A binder at this site on TonB from Sphingomonadaceae has to cover small nonpolar patches set among lysines, arginines and acidic residues. The surface spans helices and a neighbouring strand, and the chemical problem is to bury its hydrocarbon without stripping water from charges that have no partner.

Target sequence: MKTILKISAVFSIMALTASPSFADDWLSNVKRTIASKQTYPRTAQMRGEEGTVKVKVYVSTSGKVEKAELIGSSGSNTLDKEAIALVSRVGSLPAPPAGTNSVVLPLTWKLL

Starting nanobody (VHH): EVQLVESGGGVVQPGGSLRLSCAASGFTSRYSIFEWVRQAPGKGPEWVSSIYVFGGFTLYADSVKGRFTISRDNSKNTLYLQMNSLRPEDTALYYCARGDFLEPFDDEENFDYSSQGTLVTVSS

Co-folded model of the target and the binder:
Amino acid sequence: MKTILKISAVFSIMALTASPSFADDWLSNVKRTIASKQTYPRTAQMRGEEGTVKVKVYVSTSGKVEKAELIGSSGSNTLDKEAIALVSRVGSLPAPPAGTNSVVLPLTWKLL
Amino acid sequence: EVQLVESGGGVVQPGGSLRLSCAASGFTSRYSIFEWVRQAPGKGPEWVSSIYVFGGFTLYADSVKGRFTISRDNSKNTLYLQMNSLRPEDTALYYCARGDFLEPFDDEENFDYSSQGTLVTVSS
């Protein structure tokens, strides 16, 4: 029974090397898609409101947006409402990797 | 021309519940958003909650989270606000509003409001 301990070490190493690259590529494409439609709400801009909204977006296997949840407020009601509206207007994201059905997106509005 | 008619206000003790209704007429698209706004005596308008027609997404002001629930019956074009665990500071005239999120928000310029309001009074 000479092989048991060797298998445990190999499993740990293999798990560490596999995890992030496909999710990172998809996340970058999602962020680019969202950014292409993002604009500053005029009312928030005039009021000097800025911040980051965290939205959890649920997607189908084809990338259709099925649901969005506010999970982190920017402190601005206008920006929070715009974040949900923006995701809804996009409507469709790049198709996700297998096994992925949601993503948390930080959406930031910052004044120059 | 959009008409919004709210109802369901009344007098209730602290800890009580009320359900407000808002009947909407006119066109509703998938880009429509409905809101409840309230105005307490001597104060400015305060946003309470929103619901998006597409996806049924909801948002709440921190002051009402966990106590109020916004909902909508699409077949009746009717907006609801279920108010539980009412507090004296919830006393206000409640208005419903209908807007559009096809463009980035310009809040008050993009919304039509009901004209009369329905009064909610929370007192012992």

Residues are numbered sequentially along each chain, not by an antibody scheme. All structures and outcomes here were predicted by computation, and none was measured in an experiment. Each step mutated the reference, meaning the best design up to that point, and was compared with it.

## Step 1: Y52F

Y52F was predicted to strengthen binding and became the reference. The binder's Tyr52 had hydrogen-bonded to the backbone of target Lys81. Phe52 gave up that bond but still lay against Lys81, Ile84 and Ala85, suggesting that the hydroxyl had not repaid the cost of burial on this helix face.

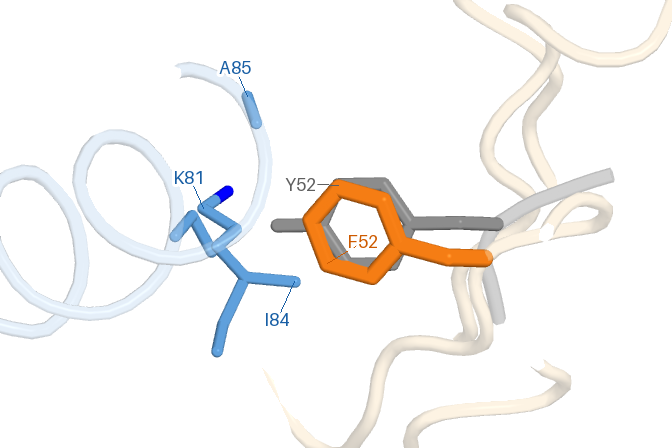
Y52F beside target Lys81, Ile84 and Ala85, with the old side chain gray, the new one orange and target residues blue. The close-ups each come from a single predicted structure, whose polar contacts are dashed; a bond that most other predictions lack is treated as absent in the text.

## Step 2: F54V

F54V left predicted affinity about level and was not kept. Valine lost the ring's contacts with target Val65 and Ser88, and binder Phe52 slipped off target Lys81. These contacts apparently contributed little overall.

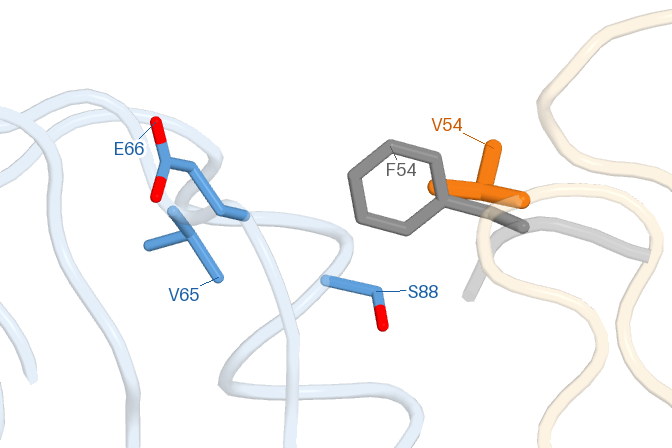
F54V with target Val65, Glu66 and Ser88.

## Step 3: S32T

S32T ranked about the same, so the reference stood. Neither serine nor the slightly bulkier threonine made lasting contact with the target.

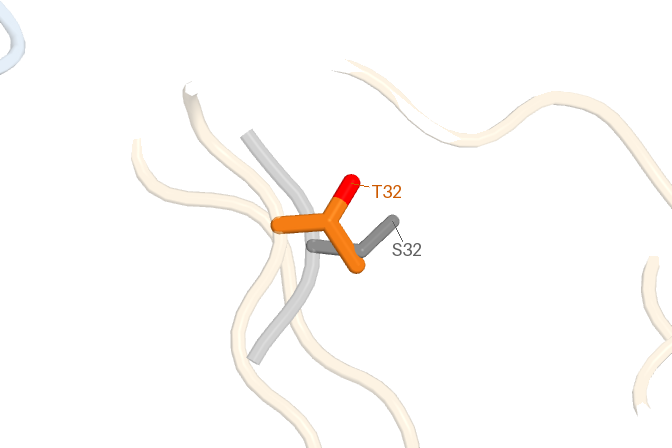
S32T, with no target residue near enough to draw.

## Step 4: I33Q

Predicted affinity fell with I33Q. Isoleucine had only grazed target Lys81, and glutamine only grazed Ala85, but nearby contacts shifted. Although binder Trp47 and Phe57 gained packing, Phe54 left target Ser88, and Phe101 lost both its contact with target Ala85 and its backbone hydrogen bond to Arg89. The polar amide may have unsettled the surrounding rings.

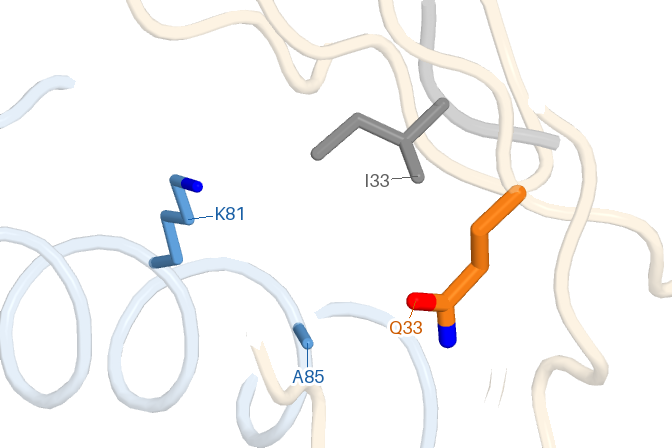
I33Q with target Lys81 and Ala85.

## Step 5: E35Q+F52W+F57W+D107L

E35Q+F52W+F57W+D107L brought a large predicted loss, and the variant could not be placed reliably on the target. In the reference, binder Glu35 had paired with target Lys81, both phenylalanines had rested on the target, and the Asp107 backbone had hydrogen-bonded to target Thr43. A lost salt bridge and crowding by larger rings are plausible causes, but no mutation was isolated.

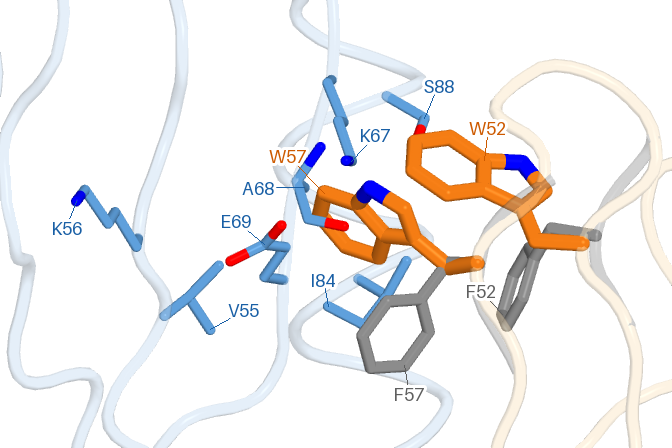
F57W and F52W laid onto the reference pose, near target Lys67, Ala68, Glu69, Ile84 and Ser88.

## Step 6: R30K+F101Y+L102G+E108Y

R30K+F101Y+L102G+E108Y made no clear difference to predicted binding and was set aside. Binder Tyr101 still covered target Ala85 and Ser88 but lacked the backbone hydrogen bond to Arg89, while E108Y removed a salt bridge to target Arg42. Binder positions 30 and 102 had been marginal already. The lost bonds were either modest or offset within the group.

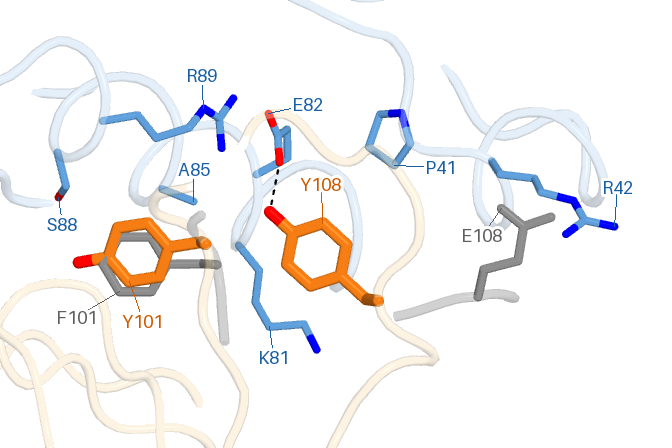
F101Y and E108Y with target residues including Arg42, Ala85, Ser88 and Arg89.

## Step 7: F57A

F57A produced a large predicted gain and was carried forward. The ring had lain across target Ala68, Glu69, Leu70 and Ile84, whereas alanine merely brushed Ala68 and Ile84. Binder Leu59 gained contact with target Asp80, and Phe54 left target Ser88. The ring may have been too bulky where strand meets helix, so that removing it let the binder settle.

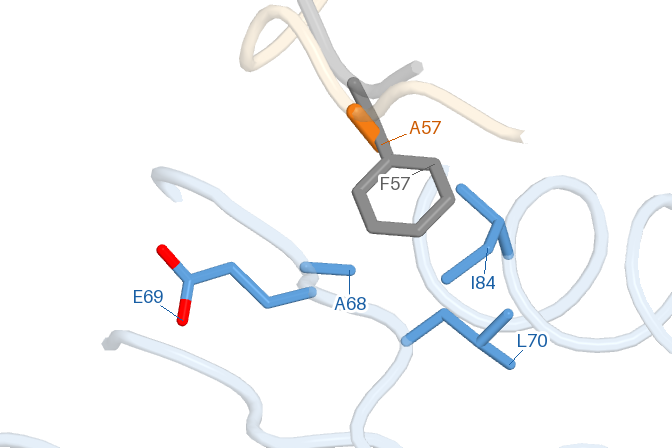
F57A with target Ala68, Glu69, Leu70 and Ile84.

## Step 8: I33L+F52Y+L59M+L102I

I33L+F52Y+L59M+L102I ranked far worse, leaving no trustworthy binding geometry. It restored the hydroxyl disfavoured in step 1 and replaced binder Leu59, which had nestled against target Leu70, Asp80 and Lys81. The other two positions had made only glancing contacts. Each mutation was chemically conservative, and their effects could not be separated.

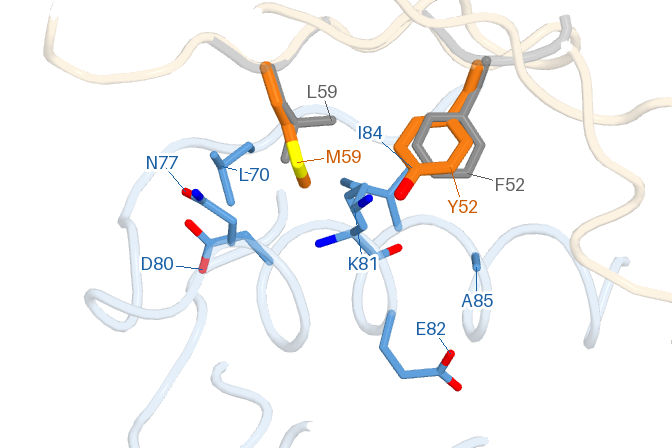
L59M and F52Y laid onto the reference pose, near target Leu70, Asp80, Lys81, Ile84 and Ala85.

## Step 9: E35K

E35K was predicted to weaken binding greatly, and the bound position became uncertain. Binder Glu35 had formed a salt bridge with target Lys81. Reversing the charge probably replaced that attraction with repulsion in the middle of the interface.

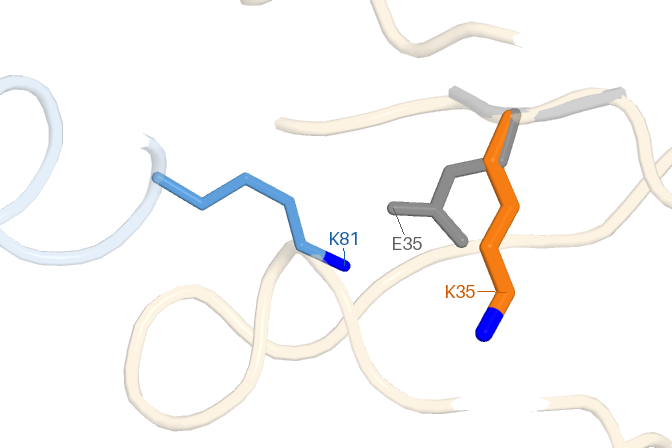
E35K laid onto the reference pose, beside target Lys81.

## Step 10: F54V

F54V, now on the Ala57 background, again ranked level and was not adopted. Contacts with target Val65 and Glu66 disappeared, as did that of binder Phe52 with target Lys81. A new hydrogen bond from the backbone of binder Leu102 to target Arg89 may have compensated.

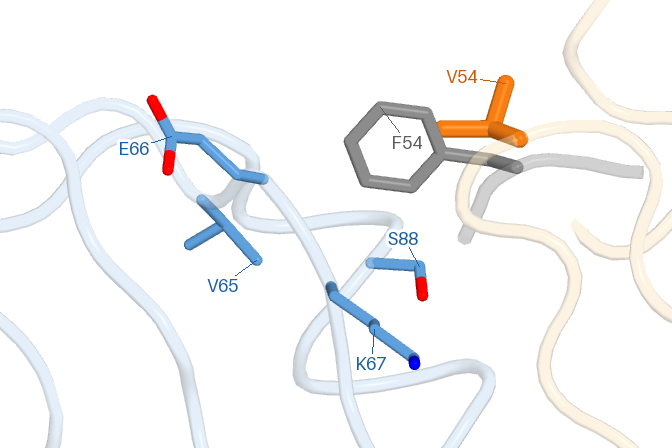
F54V with target Val65, Glu66, Lys67 and Ser88.

## Step 11: A57L

With A57L, predicted affinity fell steeply. Leucine pressed against target Lys67, Ala68 and Ile84, but binder Phe52 lost target Lys81, Phe54 lost target Glu66, and Leu59 traded target Asp80 for Ile84. As with phenylalanine here, bulk seemed to buy local contact at the expense of overall fit.

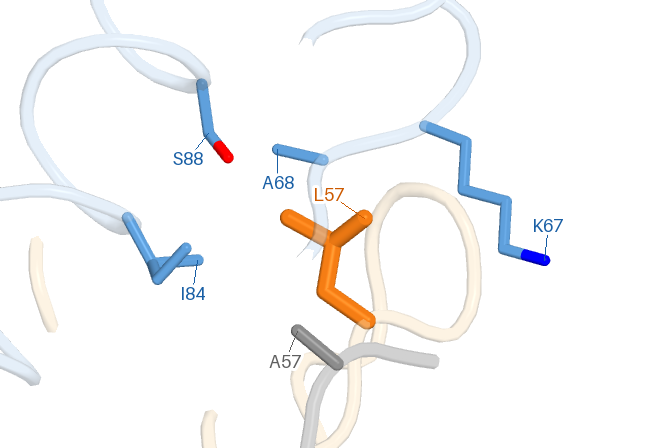
A57L with target Lys67, Ala68, Ile84 and Ser88.

## Step 12: Y31M

Y31M gave neither a predicted gain nor a loss, and the reference stayed. Methionine leaned on target Arg89, which tyrosine had only skimmed, but the closer contact did not show in the ranking.

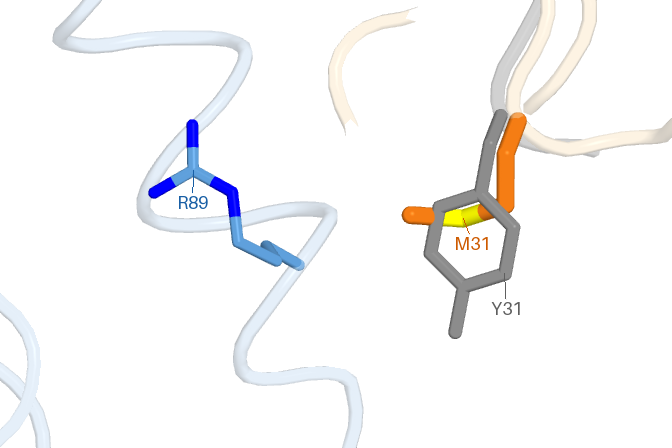
Y31M with target Arg89.

## Step 13: F54I

Predicted affinity held steady with F54I, which was not kept. Isoleucine gave up target Val65 and Glu66 and just reached Ser88. Like valine, it suggested that binder position 54 did not need a ring.

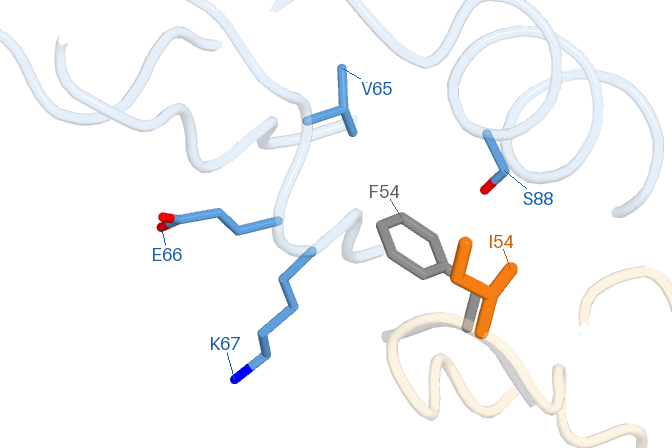
F54I with target Val65, Glu66, Lys67 and Ser88.

## Step 14: F54V+G55F+A57T+N110S

Predicted affinity rose with F54V+G55F+A57T+N110S, which became the reference. Where glycine had scarcely reached the target, binder Phe55 covered Val65, Glu66, Lys67 and Ser88. Binder Thr57 hydrogen-bonded to the backbone of target Ala68 and sat against Ile84, a fitting role for a short hydroxyl side chain beside a strand.

Binder Val54 made little contact and Ser110 nothing lasting. Elsewhere, Asp106 met target Arg42 and Leu59 left target Asp80. The contacts make Phe55 and Thr57 plausible contributors, but neither was tested alone.

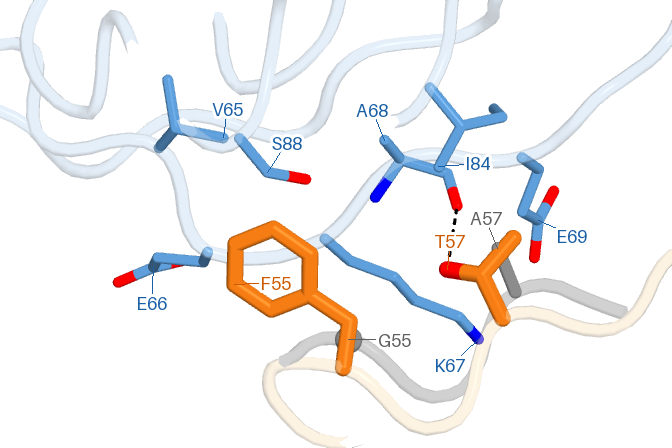
G55F and A57T with target Val65 through Glu69, Ile84 and Ser88.

## Step 15: F101K

F101K ranked worse. Binder Phe101 had spread over target Ala85, Ser88 and Arg89, with a backbone hydrogen bond to Arg89, whereas lysine kept only a faint contact with that arginine. Lost ring surface and like charges probably outweighed the extra packing gained by binder Trp47 and Phe55.

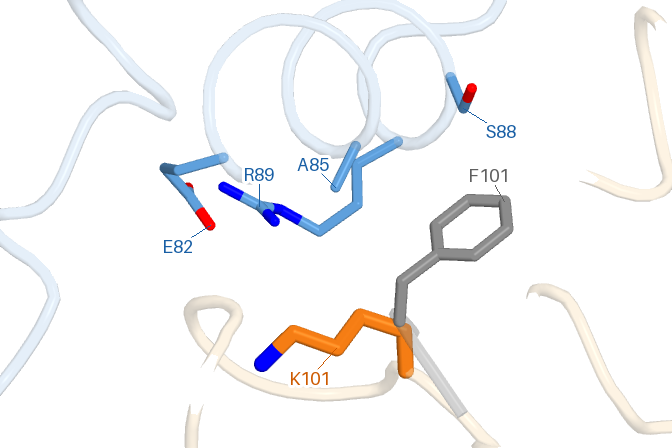
F101K with target Glu82, Ala85, Ser88 and Arg89.

## Step 16: E108D

E108D had no appreciable effect on predicted binding and was dropped. In this reference, binder Glu108 hardly reached target Arg47, so the shorter aspartate gave up little by losing touch.

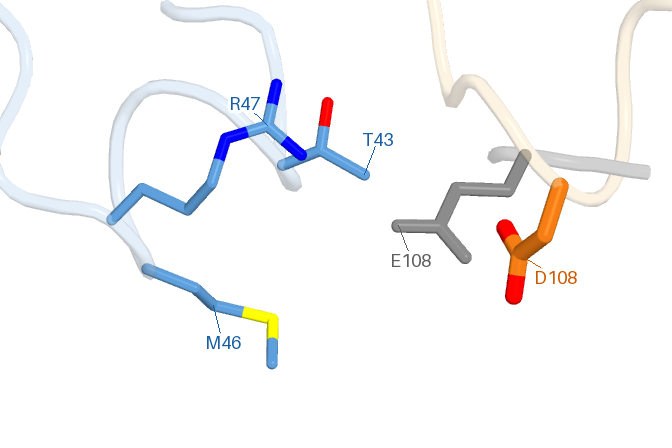
E108D with target Thr43, Met46 and Arg47.

## Step 17: F101W

F101W ranked alongside the reference and did not replace it. Tryptophan preserved the packing on target Ala85, Ser88 and Arg89 and the backbone hydrogen bond, while binder Ile33 closed on target Lys81. The patch appeared to accept a larger ring without rewarding it.

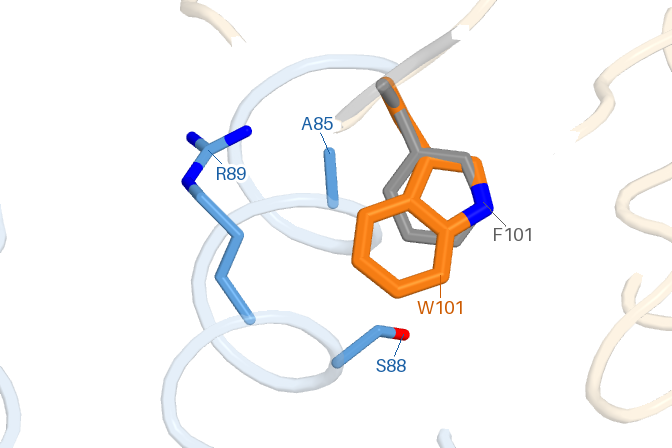
F101W with target Ala85, Ser88 and Arg89.

## The best design and what the target favoured

The best design came from step 14 and differed from the start by Y52F+F54V+G55F+F57T+N110S. It ranked far better than the start, and its interface was predicted with confidence.

Final sequence: EVQLVESGGGVVQPGGSLRLSCAASGFTSRYSIFEWVRQAPGKGPEWVSSIFVVFGTTLYADSVKGRFTISRDNSKNTLYLQMNSLRPEDTALYYCARGDFLEPFDDEESFDYSSQGTLVTVSS

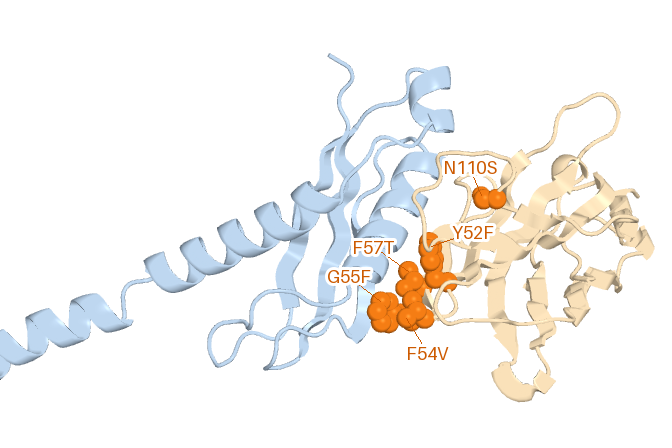
The final complex, with the target pale blue, the binder pale orange and side chains that differ from the start as orange spheres.

The predictions favoured a binder that met target Lys81 with an acid, Glu35, and covered the surrounding helix with nonpolar side chains. Phenylalanine was preferred to tyrosine at binder position 52, and position 101 suited an aromatic ring. Binder Trp47, Leu59, Phe105 and Asp106 completed the modelled interface, although none was varied alone.

Toward the target strand, the predictions favoured a small residue at binder position 57: alanine, or threonine as part of the group that included Phe55. Binder positions 31, 32, 54 and 108 tolerated the replacements tried. The choices to avoid were leucine or phenylalanine at 57, lysine at 35 or 101, and glutamine at 33.